Redesigning a nanobody against a RelE/ParE family toxin

A helical glutamate, with a leucine, a lysine and a tyrosine of the nanobody gathered around it, marked the site on this target, a type II toxin-antitoxin system RelE/ParE family toxin from Pseudomonadota. All structures and binding changes here were computed, not measured, and reflect a computational prediction of each variant's interface.

Target sequence: MPHQVKFTPRAERHLRDLQHYIAAEAGPQTAGRYIERVIDYCLRLETFPLRGTQRDDLRAGLRVLGFERRVAIAFSVEDAVVVVHGIFYGGQDFERLWRDKS

Starting nanobody: QVQLQESGGGLVQPGGSLRLSCAASGRDYAVDILGWFRQAPGKGREFVASILVLLDKTDYTDSVKGRFTISRDNAKNTMYLQMNNLKPEDTATYYCARGQYRRSRRPPESYDHWGQGTQVTVSS

Predicted structure:
């Protein structure tokens, strides 16, 4: 069975924040298309979940995968479920953004 | 286990309106897709409308565009289908469905949970 991909409340907020940010910069249609591409990329983990760089130093079992050099996707593989913990835009100080609460 | 329950079906004359409701026992997640399908006797389930929860992005089959409107009330965990200017060819059992986002929101296979259906009959 392929893995099931789920998003935490934090990851869901990150997607909403990113959508709002891109909508302000480039309009709602561009934002919607970009967010759909991010979601679609995350869902590929259903088939190939053990991708990205292991970051057990930040959280046991954490992996981080890049999307278009602009987005970091933080996730873990827990049995038959891939849990996406966060979506971070900017591609710069991921560790600070990860540790930033909420 | 998520439970879905449709209501609001009935008999209506051509040109009339109905509003269908779909109550869910659990909350919607941002990546959920919610959909309406219909099935006439002797036919397969046909896509009617969908909404991607995160973006409130809607999709409609061509035959209902401009007449039907899908919407959500997050506080009540309820989705609606407002059906205006109903025609005899809209006669069917209507089902609500819920699944996780996929590139294609029209195939029934993209949806994991289904209601029992509510009958809509459009007749003089």
């Amino acid at each position: 069975m392929p893995h099931q991909v789920k998003f935490t409340p934090r990851a869901e907020r990150h997607l909403r924040d990113l959508q709002h940010y891109i909508a302000a910069e480039a309009g709602p249609q561009t934002a919607g298309r970009y967010i759909e591409r991010v979601i679609d990329y995350c869902l590929r983990l259903e088939t190939f979940p053990l991708r990205g760089t292991q970051r057990d130093d930040l959280r046991a079992g954490l992996r981080v995968l890049g999307f278009e050099r602009r987005v970091a996707i933080a996730f873990s593989v827990e049995d038959a479920v891939v849990v996406v913990h966060g979506i971070f835009y900017g591609g710069q100080d991921f560790e600070r953004l990860w540790r930033d609460k909420s | 286990q998520v439970q879905l329950q449709e209501s609001g079906g009935g008999l209506v004359q051509p040109g009339g309106s109905l509003r269908l409701s779909c109550a869910a026992s659990g909350r919607d997640y941002a990546v959920d897709i919610l959909g309406w399908f219909r099935q006439a006797p002797g036919k397969g389930r046909e896509f009617v409308a969908s909404i991607l929860v995160l973006l409130d992005k809607t999709d409609y089959t061509d035959s209902v565009k401009g007449r039907f409107t899908i919407s959500r009330d997050n506080a009540k965990n309820t989705m609606y289908l407002q059906m205006n200017n109903l025609k005899p060819e809209d006669t069917a059992t209507y089902y609500c469905a819920r699944g996780q986002y996929r590139r294609s929101r029209r195939p029934p296979e993209s949806y994991d949970h289904w209601g029992q259906g509510t009958q809509v009959t459009v007749s003089s």

Numbering is sequential along each chain, with no antibody scheme applied. That glutamate was the target's E36. Around it the toxin offered nonpolar surface from F7, L15, I35, I39 and L43, and further acids in E12, D40 and E46. Every replacement was made in the nanobody, and each step was built on and compared with the current lead, initially the starting design.

The first step combined L to N at position 55 with R to W at position 102. L55, in CDR2, lay against the target's Q19, G32, I35 and E36, while R102, in CDR3, grazed its E46. The modelled interaction got much weaker. No reliable pose emerged, so although a polar amide may have suited the leucine's niche poorly, the tryptophan could equally have been responsible.

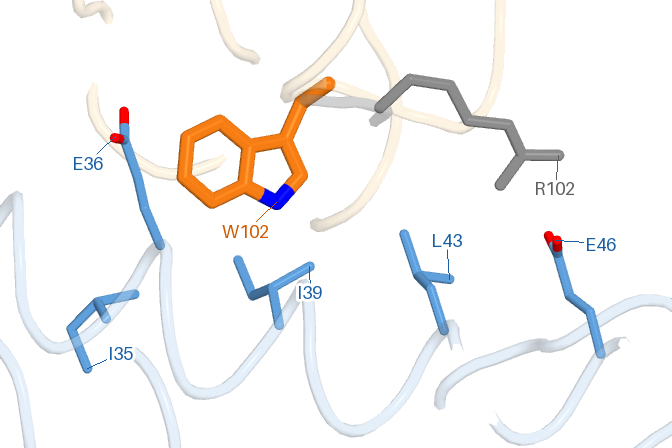
R to W at position 102, overlaid on the earlier pose, with the old side chain gray, the new one orange and target I35, E36, I39, L43 and E46 blue. The close-ups each come from a single predicted structure, whose polar contacts are dashed; the text counts only contacts that most of the models share.

Next came A to H at position 30 and Y to W at position 101. A30, in CDR1, touched the target's E12 and gave it a backbone hydrogen bond; Y101, in CDR3, covered target E36, I39 and L43. Computed binding was essentially unchanged, and the lead stayed. In a shifted pose, H30 hydrogen-bonded to the target's F7 backbone, and W101 to its D40 while still covering E36 and I39. These gains perhaps offset losses such as the salt bridge from binder R27 to target E12.

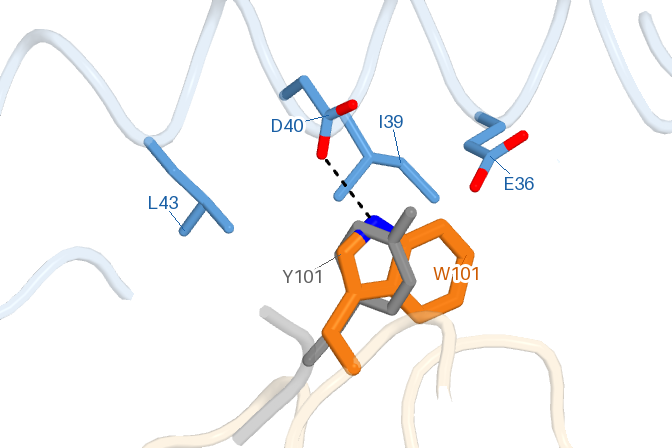
Y to W at position 101, beside target E36, I39, D40 and L43.

Q to P at position 100 and R to S at position 103 both altered CDR3, where Q100 hydrogen-bonded to the target's V5 backbone and R103 formed a salt bridge with its D40. The pair was computed to be unfavorable. The variant could not be placed with confidence, but proline lacks glutamine's amide and serine lacks arginine's charge, and either absence might have mattered.

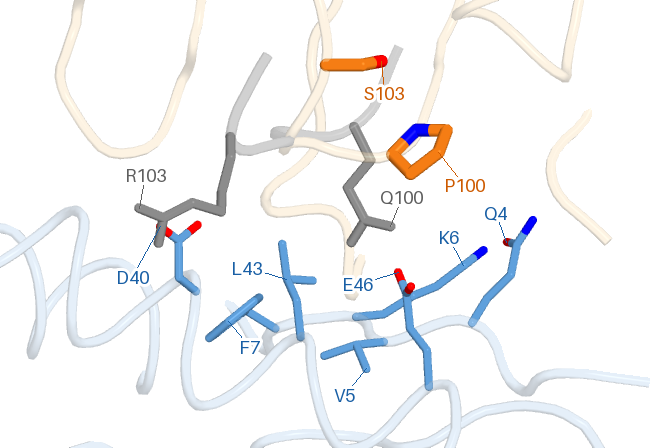
Q to P at position 100 and R to S at position 103, with target residues including V5, F7 and D40.

The fourth step made A to D at position 30, against the target's E12, and L to Y at position 54, where the CDR2 leucine rested on its L15 and R16. The modelled interaction weakened, and the pose was uncertain. An aspartate repelled by the glutamate and a ring too large for the leucine's place were both plausible causes.

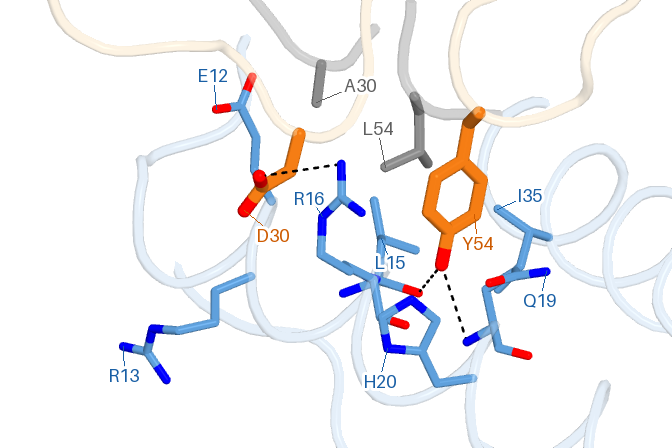
L to Y at position 54 and A to D at position 30, near target E12, L15, R16 and Q19.

L to R at position 54 and L to K at position 55 exchanged the adjacent leucines that spanned the target from L15 and R16 across to I35 and E36. This was computed to be strongly unfavorable. There was no trustworthy pose, though two positive charges would probably sit badly on partly nonpolar surface beside the target's R16.

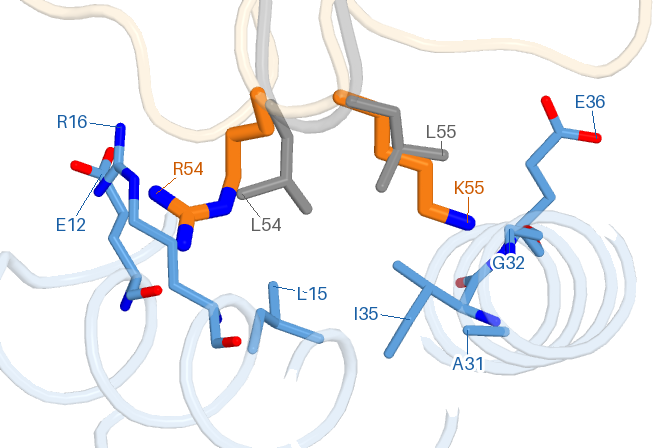
L to R at position 54 and L to K at position 55, overlaid on the earlier pose near target L15, R16, I35 and E36.

R to S at position 103 was then made alone, on the arginine that paired with the target's D40. The modelled interaction held about level, and the replacement was not kept. S103 only brushed D40, while binder Y101 gained a hydrogen bond to target E36 and left I39. The salt bridge thus appeared dispensable, making the proline the likelier problem in the third step.

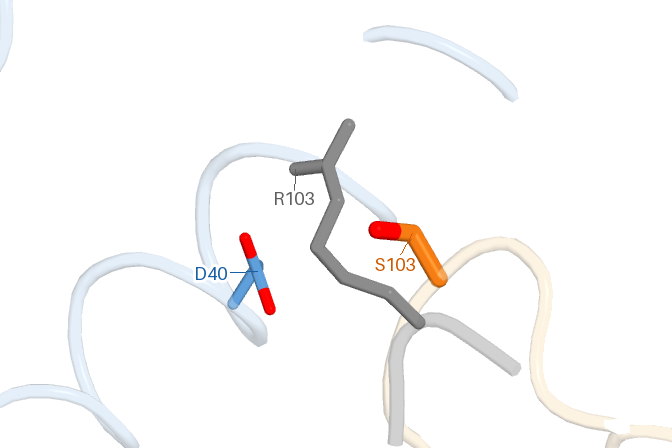
R to S at position 103, opposite target D40.

The seventh step joined Y to K at position 29 with S to N at position 110. Y29, in CDR1, scarcely reached the target's E12, and S110, in CDR3, had no steady partner. The modelled interaction got stronger, and both replacements passed into the current lead. K29 settled against E12, whereas N110 found no steady partner on the target. Binder R27 lost its salt bridge to E12, and V31 and L54 lost touch with target I39 and L15, respectively. A lysine beside an acid was the natural explanation, though it was never tested alone.

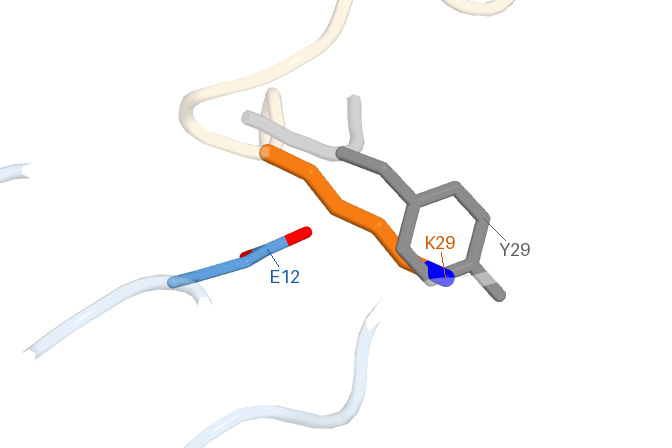
Y to K at position 29, beside target E12.

Y to F at position 101 removed the hydroxyl from a ring that, in this lead, rested on the target's I39. The replacement was computed to be unfavorable. F101 touched target E36 and I39, and binder R103 leaned on D40, so the contacts did not explain the loss. A polar group on the ring may be useful so near the target's acids.

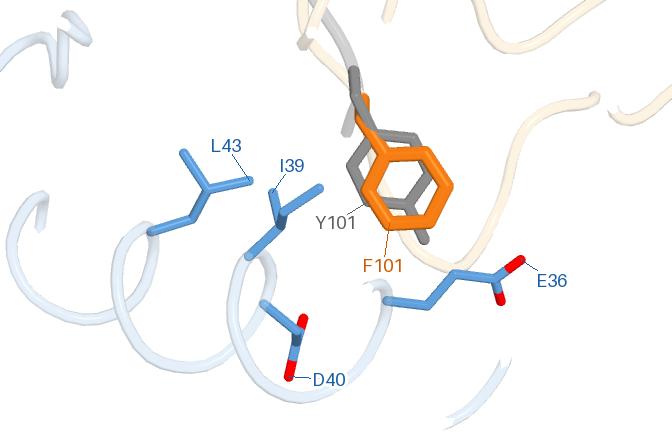
Y to F at position 101, with target E36, I39, D40 and L43.

V to K at position 31 came with R to N at position 103. V31, in CDR1, sat on the target's F7, and R103 lay near the like charge of its R44. The modelled interaction weakened sharply, leaving no dependable pose. Since position 103 had tolerated serine, suspicion fell more on a lysine facing nonpolar surface.

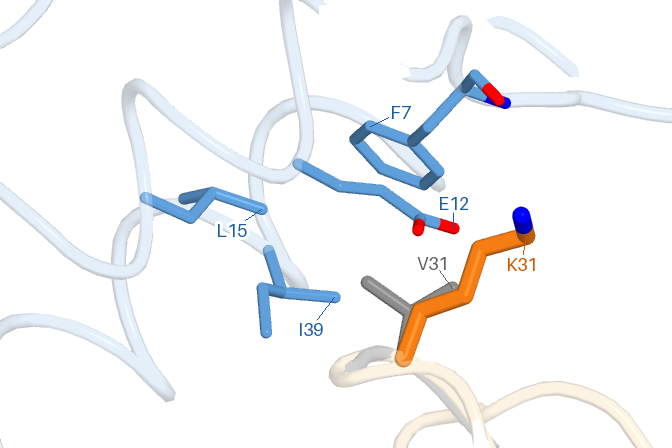
V to K at position 31, overlaid on the earlier pose near target F7, E12, L15 and I39.

The tenth step, I to T at position 33, changed a CDR1 residue with no steady target contact. It was computed to be favorable, and T33 joined K29 and N110 in the current lead. The threonine made no steady contact either, so any effect was presumably indirect, perhaps on how the loops were held.

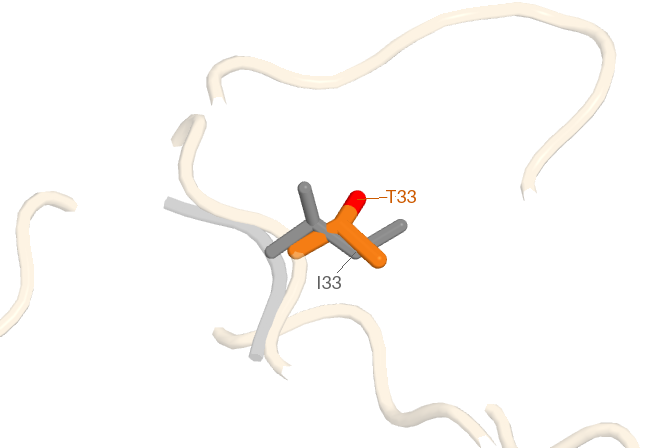
I to T at position 33, with no target residue close enough to draw.

A to R at position 30 was paired with Y to F at position 101. A30 touched the target's E12, and Y101 now hydrogen-bonded to its E36 while covering E36 and I39. A much weaker modelled interaction resulted. R30 reached target K6 and made a backbone hydrogen bond to E12; F101 lay on E36, I39 and L43 without the hydroxyl's bond. Phenylalanine had already been costly alone, and setting an arginine against a lysine may have added to the penalty.

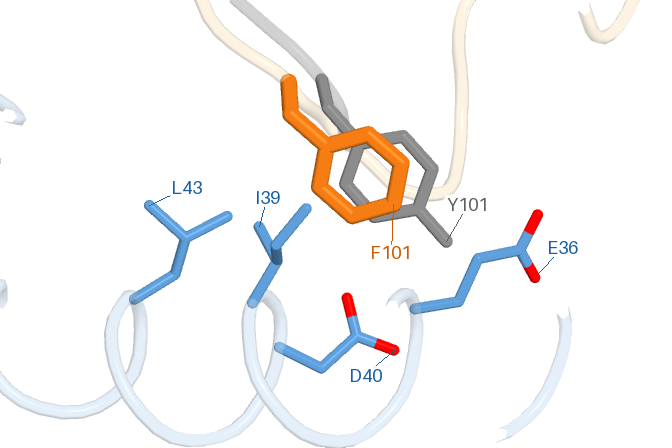
Y to F at position 101, among target E36, I39, D40 and L43.

Then came V to L at position 31, on the target's F7, and R to K at position 102, where the arginine by now formed a salt bridge with its E46. Together they were computed to be unfavorable. L31 touched both F7 and I39 of the target, but K102 had no lasting contact. The shorter lysine may have been unable to hold the bridge, although crowding by leucine could not be excluded.

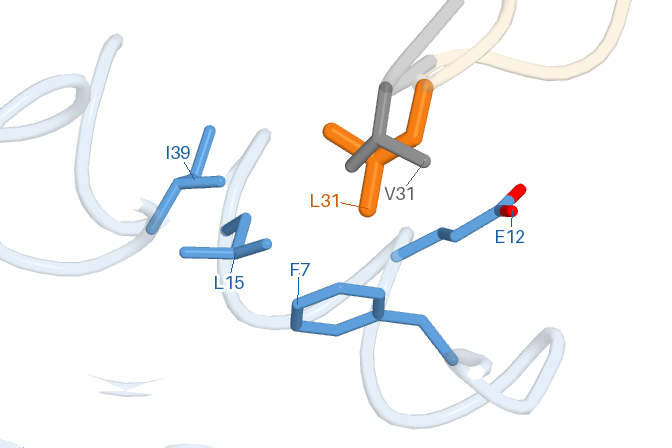
V to L at position 31, near target F7, E12, L15 and I39.

The thirteenth step made L to Y at position 54 and K to R at position 57, both in CDR2. L54 rested on the target's R16, and K57 lay along its E36 in a salt bridge. The modelled interaction became far weaker, with no credible pose. Both variants with tyrosine at 54 had now lost ground, suggesting limited room, but neither isolated it.

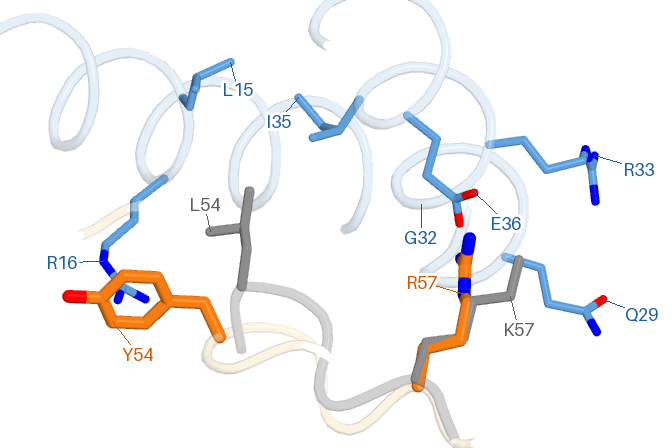
L to Y at position 54 and K to R at position 57, overlaid on the earlier pose near target L15, R16, G32 and E36.

A to N at position 30 and V to W at position 31 enlarged the CDR1 residues touching the target's E12 and F7, respectively. The combination was computed to be highly unfavorable. Its pose was unresolved; an indole may simply have been too big for the valine's space, with the asparagine's share unknown.

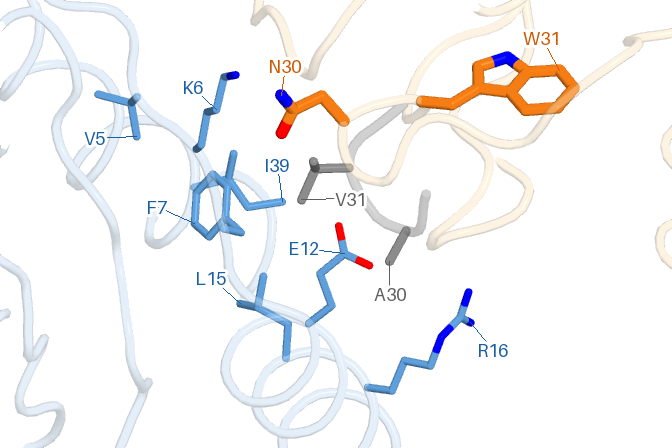
V to W at position 31 and A to N at position 30, overlaid on the earlier pose near target F7, E12, L15 and I39.

L to M at position 55 accompanied Y to N at position 101. L55 contacted the target's Q19, G32 and E36, while Y101 covered its E36 and I39 and hydrogen-bonded to the glutamate. The modelled interaction weakened greatly. M55 traded target Q19 for I35, which binder L54 also reached, and N101 kept only I39. Losing the ring and its bond probably contributed, though the methionine may have too.

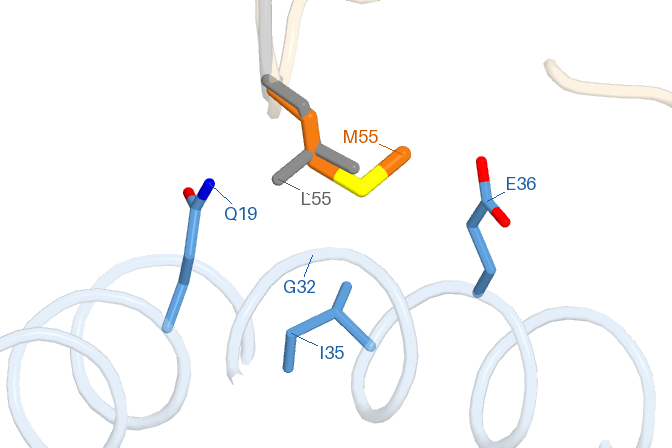
L to M at position 55, with target Q19, G32, I35 and E36.

Y to S at position 101 changed that same tyrosine over the target's E36 and I39, this time alone. It was computed to be unfavorable. S101 merely skimmed target I39 and L43; binder V31 picked up I39, and L55 lost E36. A hydroxyl apparently was not enough without a ring to carry it outward and cover the helix.

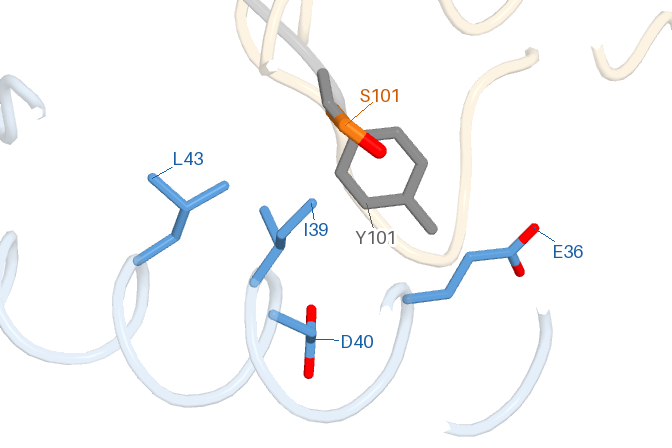
Y to S at position 101, facing target E36, I39, D40 and L43.

The seventeenth step was K to H at position 57, the lysine salt-bridged to the target's E36. This single replacement made the modelled interaction much weaker. H57 touched target G32 and E36 and hydrogen-bonded to the latter, and binder V31 gained I39, but the salt bridge was gone. A short, mostly neutral histidine seemed a poor substitute for a charged amine.

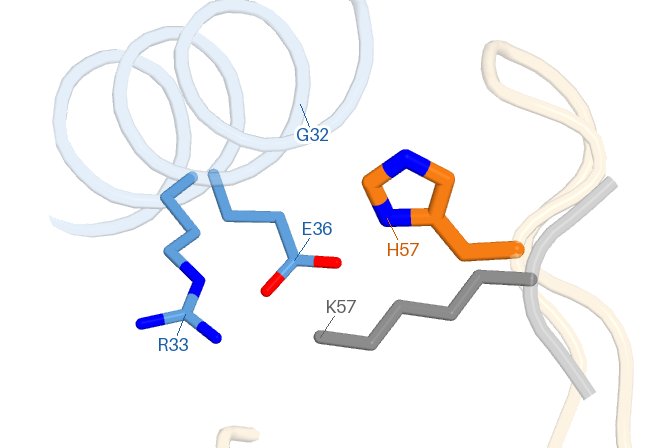
K to H at position 57, beside target G32, R33 and E36.

V to G at position 31 and R to K at position 102 changed the partners of the target's F7 and E46. The result was computed to be very unfavorable, and no pose could be trusted. The same lysine had cost less alongside L31, which suggested that glycine added harm, by removing nonpolar contact or loosening CDR1.

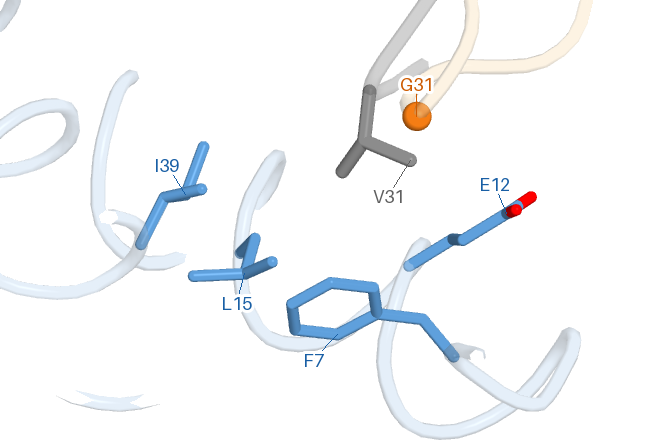
V to G at position 31, overlaid on the earlier pose near target F7, E12, L15 and I39.

L to F at position 52 was combined with R to S at position 103. L52, in CDR2, hardly met the target's E36; R103 bridged to its D40 but also lay near its R44. The modelled interaction got much stronger, and both replacements were kept. F52 rested on target I39, S103 grazed D40, and binder K29, A30 and V31 all gained contact with E12. Serine alone had been neutral in the starting design, so the ring meeting an isoleucine was the likelier cause, though relief of charge repulsion may have helped in this lead.

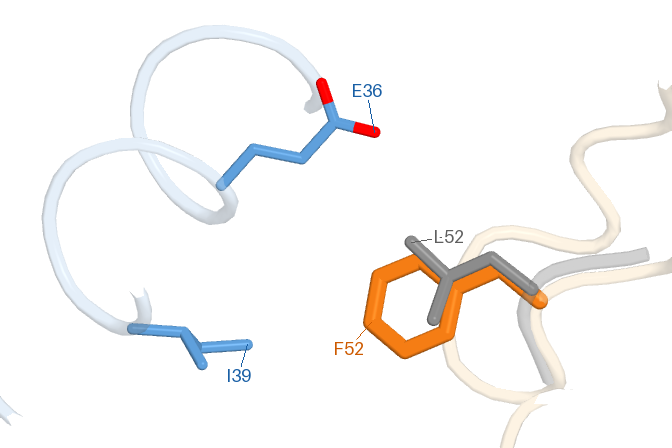
L to F at position 52, with target E36 and I39.

That variant was the best overall, carrying K29, T33, F52, S103 and N110. Its interface was confidently predicted, and its modelled interaction was much stronger than at the start.

Final nanobody: QVQLQESGGGLVQPGGSLRLSCAASGRDKAVDTLGWFRQAPGKGREFVASIFVLLDKTDYTDSVKGRFTISRDNAKNTMYLQMNNLKPEDTATYYCARGQYRSSRRPPENYDHWGQGTQVTVSS

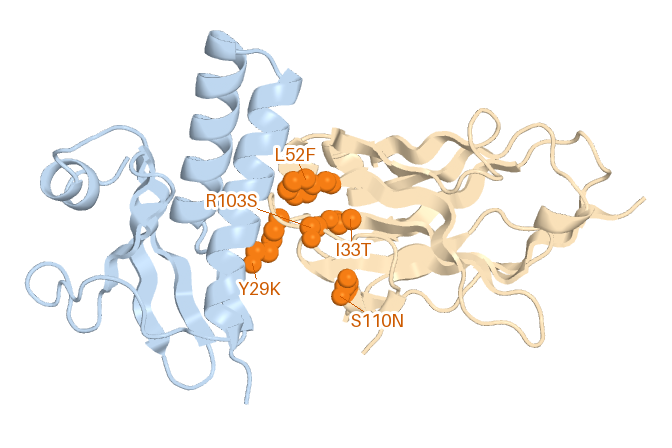
The whole final complex, with the target pale blue, the binder pale orange and the side chains that differ from the start as orange spheres.

The predictions favored a binder that covered the toxin's nonpolar surface and met selected acids with positive charge. In the final model, target E36 formed salt bridges with binder K57 and R105, E12 with K29, and E46 with R102, while a bridge to D40 appeared optional. Target I39 was best served by aromatic rings, phenylalanine at position 52 and tyrosine at 101. Compact aliphatic residues suited the rest: alanine at 30 against target E12, valine at 31 on F7, and leucines at 54 and 55 along the helices. Glutamine at 100 held the target's V5 backbone, and threonine at 33 helped without steady contact.

The clearest things to avoid, each computed to be unfavorable alone, were histidine at 57 and the loss of either ring or hydroxyl from the tyrosine at 101. On the less direct evidence of paired replacements, the predictions also disfavored charge, great bulk or glycine at 31, charged residues at 30, proline at 100, giving up the arginine at 102, and polar or bulky substitutes for the leucines at 54 and 55.